The binder covers a surface of loops and short strands on a Knr4/Smi1-like domain-containing protein from Acinetobacter, where aromatic and aliphatic side chains lie beside a polar, aspartate-rich loop. The binder is a helical minibinder of 87 residues. All structures and binding effects described here, however plausible, are computed predictions rather than measurements.

Target sequence: MDVINKIKSKLQKQNVSLNTPATWQEILAFEYKYQVKLSPILRTYFLEFNGIANRDMDDNYFTFLSLADFQLFESISSYYDKDKHLYPNCFVFSDYLVWCWGYVVQLDQLGLDGVVYHVGGSSKRKIADSFTAFLQQYLIDSNELL

Starting binder sequence: MRKKKKSKVPERAIELLQSDPGEKLDFLIELGEKVKEKSKDEEAKKILEFIQKFKSKVKSGEEYSEEEVEELLEQLRKLQKLYAKIN

This is the structural model for those sequences.
């Protein structure tokens, strides 16, 4: 996917190390465990660069998570948010400035390109209509993501 | 542009770190205590002490500089890396 390749280049120019790409078997195991289907863009995201290594931050303080760290928002014990139960089937793929807030993507059984929410603290809102749209905004350093 | 500006931390992130005298800093202290307990790394102790000092300045209304905020961000980068090692 063009956007994924551009993001890899952006991060590599910042000398940010990427995780080892996920395998197809890991993708299938994840989908079976959670009874979901990843969208094509999200599969490409995990298969191509799989987030930033060692939970480091990019130059603008975004952390991007690997498939192994891609967990249900409701189940995260280390992140305080009294309303996380209102976001079923949402998975955390990124956080900003060490959980000042986080970003979750909604998954389903059809593999649709899910809505992205800005979550954490007092900031809870839809931030992008899809994971693709989120990545496009990230690529141009859009302040709308903050 | 050849270099990224060091002081380019979004104002909203700074406000969140300062707002509600340390709610976010309290979370970071809790995270730091977990990391210190599990890792036994002396770096975790130093990071925790730094966050606690920064919270004290915010709570007292003491002034702090952009350099102090940037140092906090560096300590948080280190904390996040240590957290990843224990999870």
């Amino acid at each position: 996917m063009d956007v994924i390749n551009k993001i890899k280049s952006k991060l590599q120019k910042q000398n940010v190390s990427l995780n080892t790409p996920a395998t197809w078997q890991e993708i299938l195991a994840f989908e079976y465990k959670y009874q979901v289907k990843l969208s094509p863009i999200l599969r490409t995201y995990f298969l191509e660069f799989n987030g930033i290594a060692n939970r480091d931050m990019d130059d603008n303080y975004f952390t991007f998570l690997s498939l192994a760290d891609f967990q249900l928002f409701e189940s995260i014990s280390s992140y305080y948010d009294k309303d996380k139960h209102l976001y079923p089937n949402c998975f955390v793929f990124s956080d900003y400035l060490v959980w000042c807030w986080g970003y979750v993507v909604q998954l389903d059984q059809l593999g649709l390109d899910g809505v992205v929410y800005h979550v954490g603290g007092s900031s809870k809102r839809k931030i992008a209509d899809s994971f693709t749209a989120f990545l496009q905004q990230y690529l141009i350093d859009s302040n709308e993501l903050l | 542009m050849r270099k990224k500006k060091k002081s380019k931390v979004p104002e909203r992130a700074i406000e969140l770190l300062q707002s509600d005298p340390g709610e976010k800093l309290d979370f970071l202290i809790e995270l730091g205590e977990k990391v210190k307990e599990k890792s036994k790394d002396e770096e975790a102790k130093k990071i925790l002490e730094f966050i606690q000092k920064f919270k004290s300045k915010v709570k007292s209304g003491e002034e702090y500089s952009e350099e102090e905020v940037e140092e906090l961000l560096e300590q948080l980068r280190k904390l996040q890396k240590l957290y990843a090692k224990i999870n």

Each step modifies the best design so far. Mutated residues belong to the binder, and the residues they contact belong to the target.

Step 1 changes Val9 to Ala in helix 1 and Lys81 to Arg in helix 4. The starting design cannot be placed reliably on the target, so neither original residue has defined contacts. The variant is predicted to gain affinity, and both mutations are kept. Ala9 rests against Tyr96 and Leu146, while Arg81 forms a salt bridge with Asp56. Either a closer helix approach or the charge pair could be responsible.

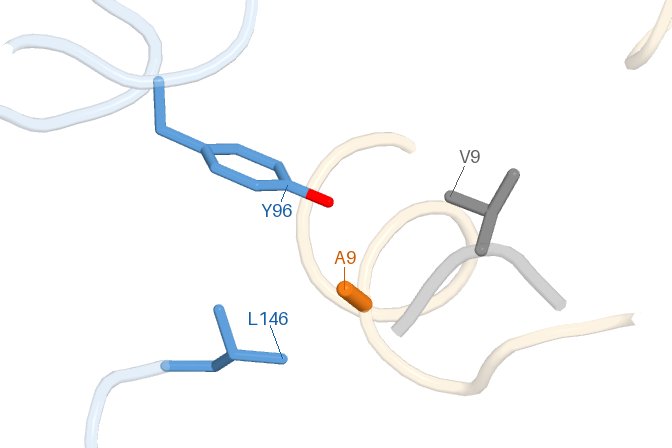
Val9 to Ala beside target Tyr96 and Leu146, with the old binder laid onto the new pose (old side chain gray, new orange, target residues blue). These views use one predicted model apiece and draw its polar contacts as dashes; some don't hold up in repeat predictions, and the text doesn't count them.

Step 2 combines Ala9 to Glu, Arg81 to Ile and, in helix 2, Lys24 to Arg. Ala9 and Arg81 make the contacts just described, while Lys24 touches Cys100 and hydrogen-bonds to the backbone of Trp99 and Gly120. Together, the mutations severely impair predicted binding and are discarded. No reliable pose remains, possibly because a carboxylate meets a hydrophobic patch while a salt bridge disappears.

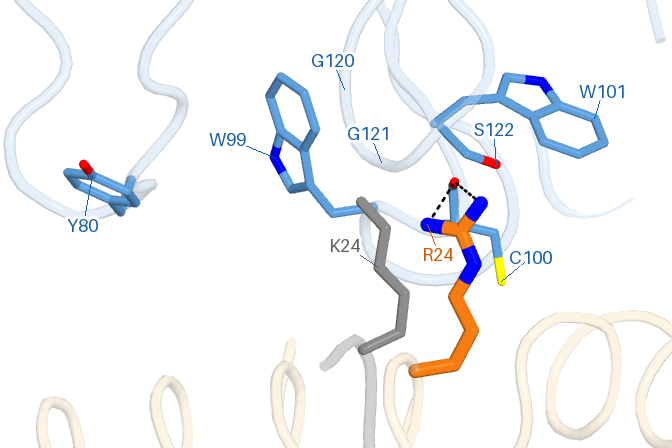
Lys24 to Arg, with target Tyr80, Trp99, Cys100, Trp101 and Gly120.

Step 3 changes Glu30 to Lys, at a helix 2 position with no stable target contact. Predicted binding improves over the best design so far, and Lys30 is retained. It also lacks a steady partner, so its own contacts do not explain the gain. Elsewhere, binder Leu28 meets Cys100 and binder Leu31 and Leu79 meet Val98, while binder Arg77 loses a salt bridge to Asp56.

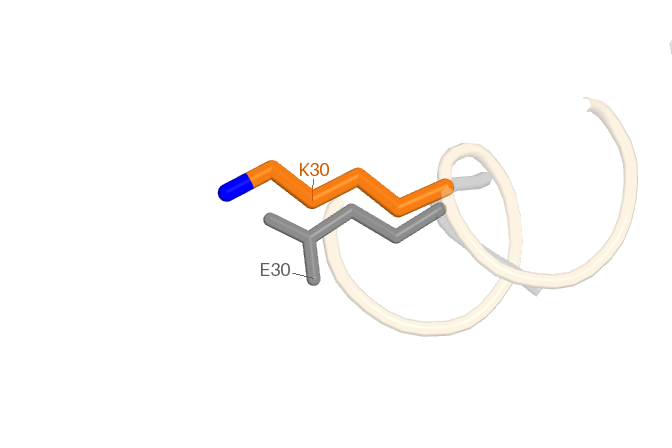
Glu30 to Lys, with the old binder laid onto the new pose and no target residue near enough to draw.

Step 4 changes Leu31 to Ile in helix 2, where the leucine touches Val98. The variant is expected to keep about the same affinity and is not adopted. Ile31 contacts Val98 and Tyr79, suggesting that either aliphatic shape fits.

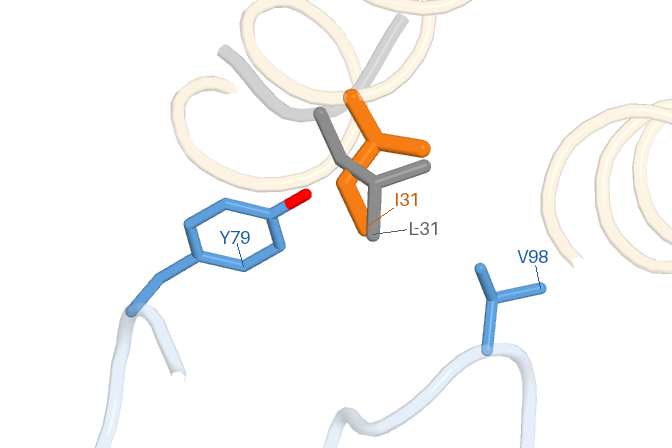
Leu31 to Ile, with target Tyr79 and Val98.

Step 5 changes Leu31 to Tyr at the same Val98 contact. In this binder, the mutation impairs predicted binding and is dropped. Tyr31 finds no lasting partner and the pose shifts, with helix 1 giving up contacts to target Asn60, Tyr61 and Asn143. The ring is probably too bulky here.

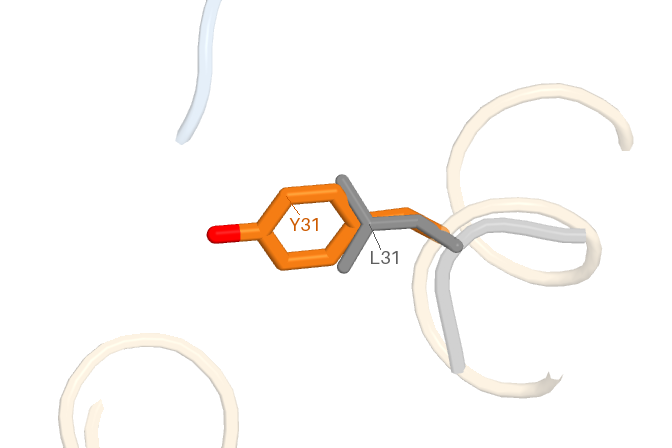
Leu31 to Tyr, with the old binder laid onto the new pose and no target residue within drawing range.

Step 6 changes Leu16 to Val in helix 1, where the leucine lies against Tyr96, Trp101 and Leu146. Modelled binding improves, and the mutation is carried forward. Val16 keeps both aromatic partners and trades Leu146 for Cys100. Binder Ala13 gains Leu97, although helix 2 loses some contacts. The shorter side chain may let helix 1 sit more snugly.

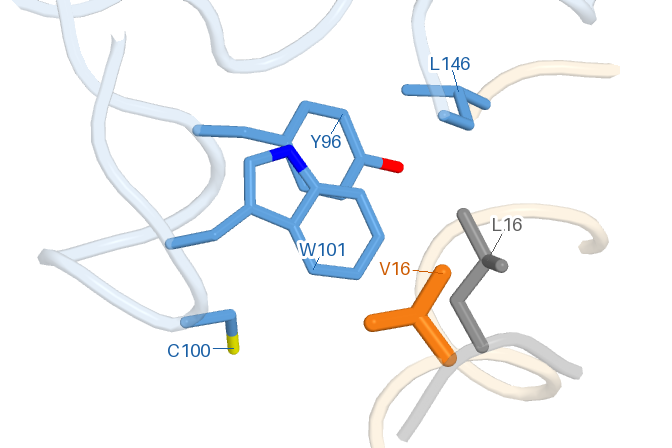
Leu16 to Val, with target Tyr96, Cys100, Trp101 and Leu146.

Step 7 pairs Arg12 to Phe in helix 1 with Arg77 to Lys in helix 4. Arg12 touches Leu146 and hydrogen-bonds to Asn60, Asn143 and the Asp141 backbone. Arg77 lies along Met57 and Tyr61 and bonds to the backbone of Met57 and Asp58. The variant is predicted to lose much affinity and is set aside. Phe12 contacts Tyr96 and Leu146, and Lys77 keeps the old packing, but both positions lose their hydrogen bonds. Either loss could account for the drop.

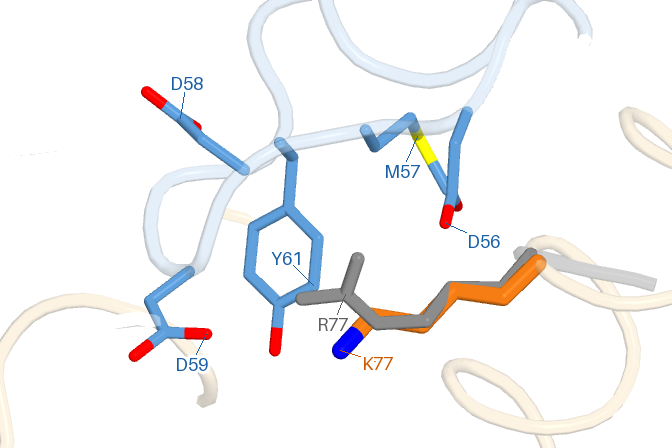
Arg77 to Lys, with target Asp56, Met57, Asp58, Asp59 and Tyr61.

Step 8 changes Leu76 to Gln in helix 4, where the leucine presses against Leu97. This mutation sharply impairs computed binding, so Leu76 stays. The binder no longer docks convincingly, probably because a polar amide cannot replace this hydrophobic contact.

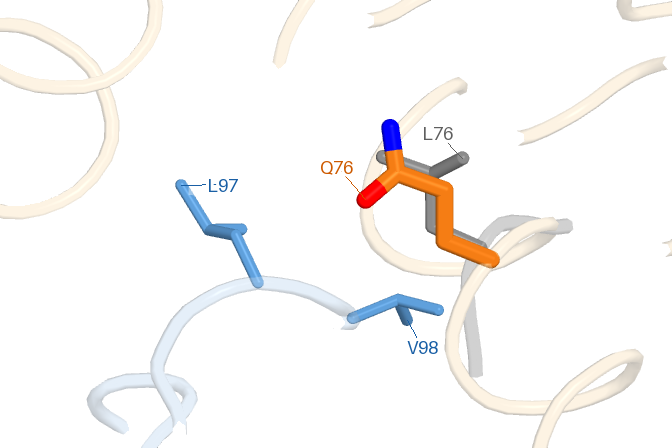
Leu76 to Gln, with target Leu97 and Val98.

Step 9 changes Lys34 to Arg in helix 2, where the lysine only grazes Ser78. Predicted binding holds roughly steady, and Lys34 remains. Arg34 merely brushes Tyr79, consistent with a peripheral position.

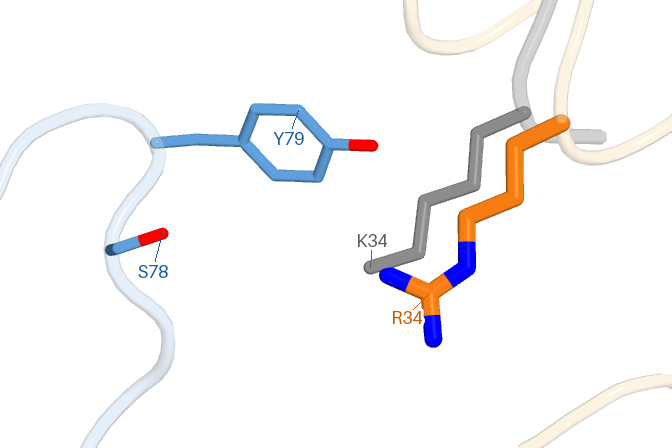
Lys34 to Arg, with target Ser78 and Tyr79.

Step 10 changes Arg81 to Asn at the salt bridge with Asp56. The variant is expected to have similar affinity and is not taken up. Asn81 hydrogen-bonds to the Asn54 backbone, while binder Arg77 pairs with Asp56 and binder Glu23 bonds to Ser122. These contacts may compensate for the lost bridge.

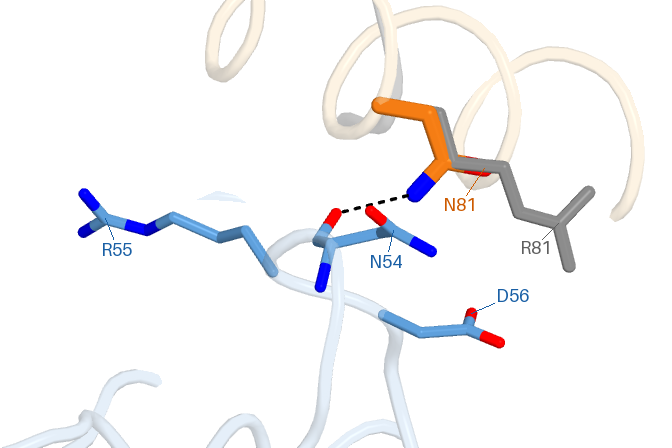
Arg81 to Asn, with target Asn54, Arg55 and Asp56.

Step 11 reverts Arg81 to Lys, again opposite Asp56. The reversion has little effect on predicted binding, so Arg81 stays. Lys81 preserves the salt bridge. Arginine thus seems dispensable here, which points to Ala9 as the likelier contributor in step 1, although the surrounding sequence has since changed.

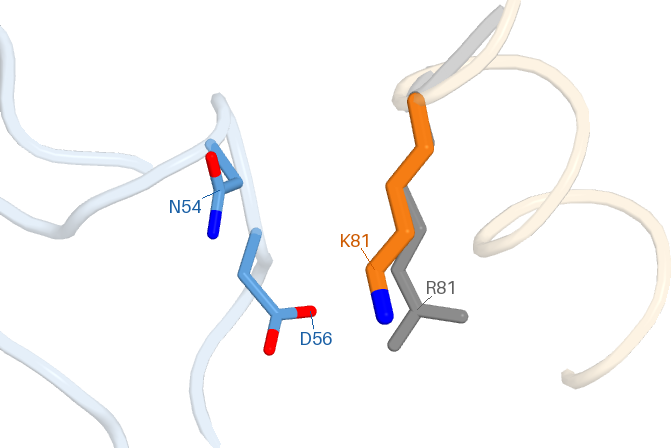
Arg81 to Lys, with target Asn54 and Asp56.

Step 12 combines Phe27 to Ile in helix 2 with Gln80 to Phe and Ala84 to Glu in helix 4. Phe27 contacts Tyr79 and Trp99, Gln80 contacts Arg55, Thr63 and Val98, and Ala84 touches Arg55. Predicted binding deteriorates greatly, and the set is rejected. No dependable pose emerges. Lost aromatic packing or crowding near target Arg55 could be the cause, but the effects cannot be separated.

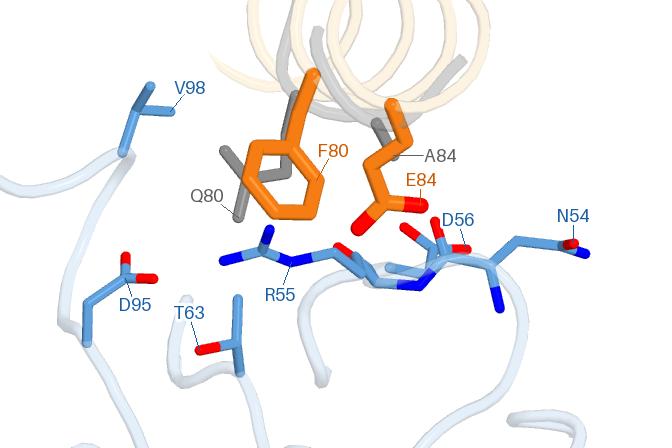
Gln80 to Phe and Ala84 to Glu, laid onto the earlier pose, with target Arg55, Asp56, Thr63 and Val98.

Step 13 changes Pro10 to Asn in helix 1 and Gln80 to Asn. Pro10 skims Tyr61, and Gln80 sits against Arg55, Thr63 and Val98. The variant is predicted to gain affinity and becomes the best design so far. Asn10 hydrogen-bonds to Tyr61, and Asn80 bonds to Thr63 and to both the side chain and backbone of Arg55. Binder Lys5 also gains a salt bridge with Asp141. The added polar contacts plausibly explain the pair's benefit.

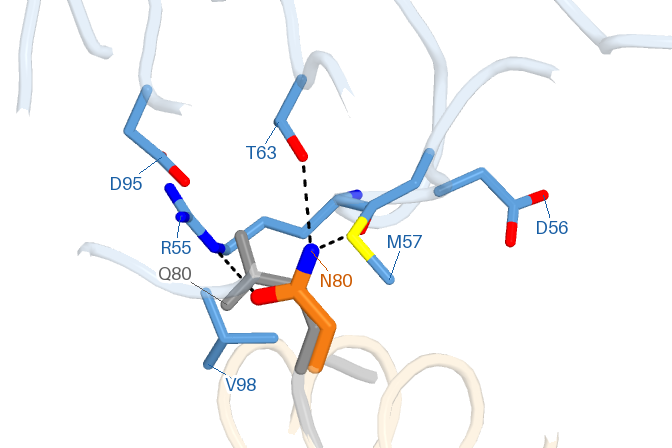
Gln80 to Asn, with target Arg55, Asp56, Met57, Thr63 and Val98.

Step 14 combines Ala9 to Pro, Lys30 to Arg and Leu76 to Ala. Ala9 now touches Asn60, Lys30 grazes Tyr79, and Leu76 contacts Leu97. Introduced together, they strongly impair modelled binding and are dropped. Pro9 retains Asn60 and Arg30 leans on Tyr79, but Ala76 no longer reaches Leu97. That loss echoes step 8, although proline may also disturb helix 1.

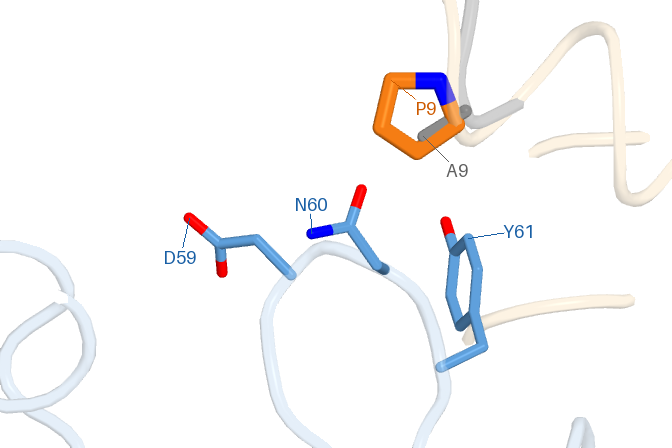
Ala9 to Pro, with target Asp59, Asn60 and Tyr61.

Step 15 changes Arg12 to Ser and, in helix 4, Leu73 to Ile and Leu76 to Val. Arg12 bonds to Asn143 and touches Leu146, while the leucines contact Tyr61 and Leu97, respectively. Computed binding deteriorates steeply, and none is kept. Ile73 contacts both Tyr61 and Leu97, but Ser12 scarcely reaches the target and Val76 switches to Val98. Shortening positions 12 and 76 may be the main cost.

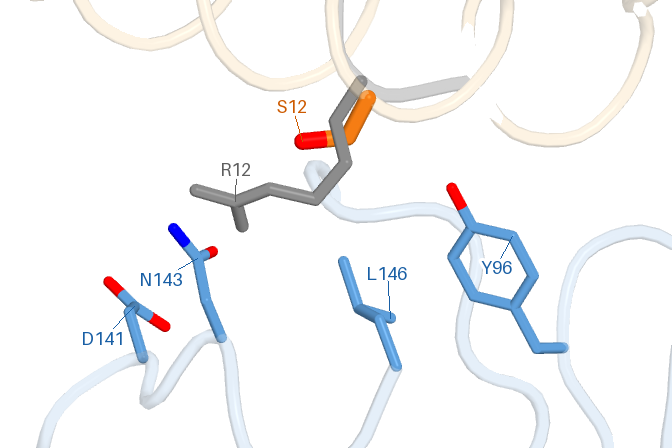
Arg12 to Ser, with target Tyr96, Asp141, Asn143 and Leu146.

Step 16 combines Leu28 to His and Leu31 to Ile in helix 2 with Ala84 to Gly. Leu28 contacts Val98, Leu31 now only brushes Tyr79 and Val98, and Ala84 touches Arg55. The variant is expected to gain affinity, and all three are retained. His28 stays against Val98 and hydrogen-bonds to the backbone of Leu97 and Val98, while binder Arg77 regains its bridge to Asp56. Ile31 and Gly84 make only glancing contact. The new polar contacts may help, though no mutation is isolated here.

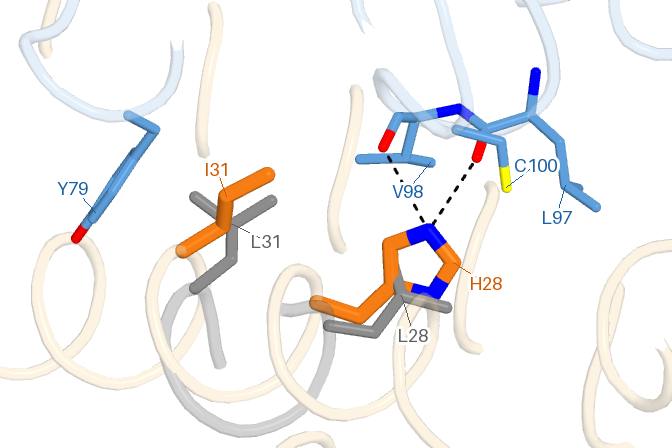
Leu28 to His and Leu31 to Ile, with target Tyr79, Leu97, Val98 and Cys100.

Step 17 combines Lys5 to Met and Ala13 to Met in helix 1 with Leu73 to Ile. Lys5 pairs with Asp141, Ala13 touches Tyr61, and Leu73 contacts Tyr61 and Leu97. In this binder, the mutations greatly impair predicted binding and are discarded. Ile73 keeps its partners, but the pose shifts: Met5 lies against Asn60, Phe62, Asp141 and Leu146, and Met13 meets Cys100. Binder Asn10 and Arg12 lose their hydrogen bonds to Tyr61 and Asn143, suggesting that the methionines displace helix 1.

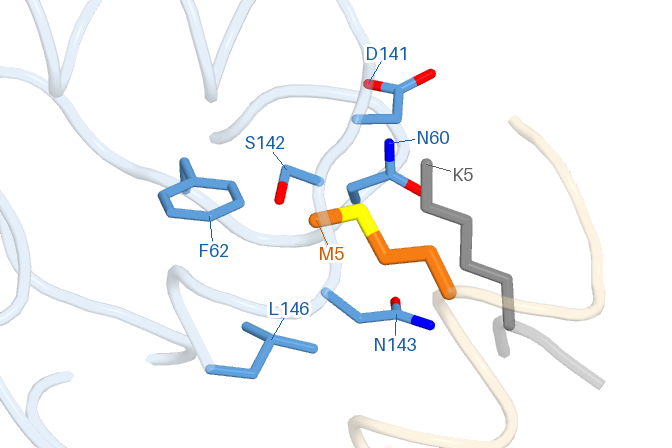
Lys5 to Met, with the old binder laid onto the new pose, beside target Asn60, Phe62, Asp141 and Leu146.

The best design overall comes from step 16 and is predicted to bind far better than the start, with a confidently modelled interface. It carries Val9 to Ala, Pro10 to Asn, Leu16 to Val, Leu28 to His, Glu30 to Lys, Leu31 to Ile, Gln80 to Asn, Lys81 to Arg and Ala84 to Gly.

Final binder sequence: MRKKKKSKANERAIEVLQSDPGEKLDFHIKIGEKVKEKSKDEEAKKILEFIQKFKSKVKSGEEYSEEEVEELLEQLRKLNRLYGKIN

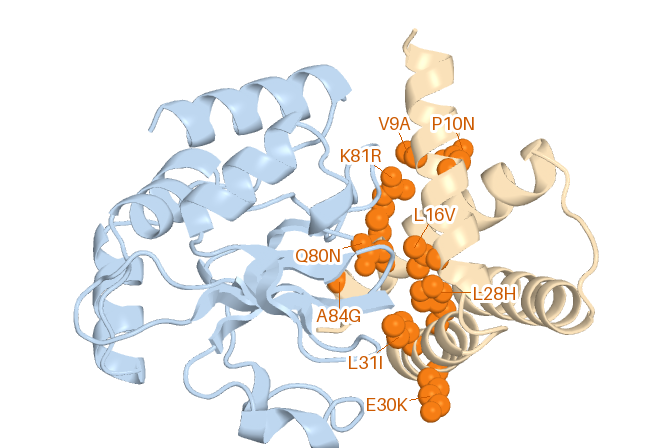
The final complex, with the target pale blue, the binder pale orange and side chains that differ from the start as orange spheres.

The predictions favor a binder that covers the target segment from Tyr96 to Trp101 with closely fitted hydrophobic side chains. Binder Leu76 belongs against Leu97, a compact Val16 against Tyr96, Cys100 and Trp101, and an aromatic Phe27 against Trp99, Tyr79 and Tyr80. Small residues at binder positions 9 and 13 appear to suit target Asn60 and Tyr61.

Around this core, the favored design offers polar partners: binder Lys5 for Asp141, Asn10 for Tyr61, Arg12 for Asn143, His28 for the Leu97 and Val98 backbone, Arg77 for the Asp56 to Asp58 loop, and Asn80 for Arg55 and Thr63. Support for these comes from combined mutations. Lysine is preferred to glutamate at binder position 30, whereas positions 34 and 81 tolerate the polar alternatives tried. The predictions disfavor a polar residue at binder position 76 and tyrosine at 31. They also argue against combinations that shorten Leu76, remove the hydrogen bonds of Arg12 and Arg77, or add bulk at binder positions 9, 13, 80 and 84.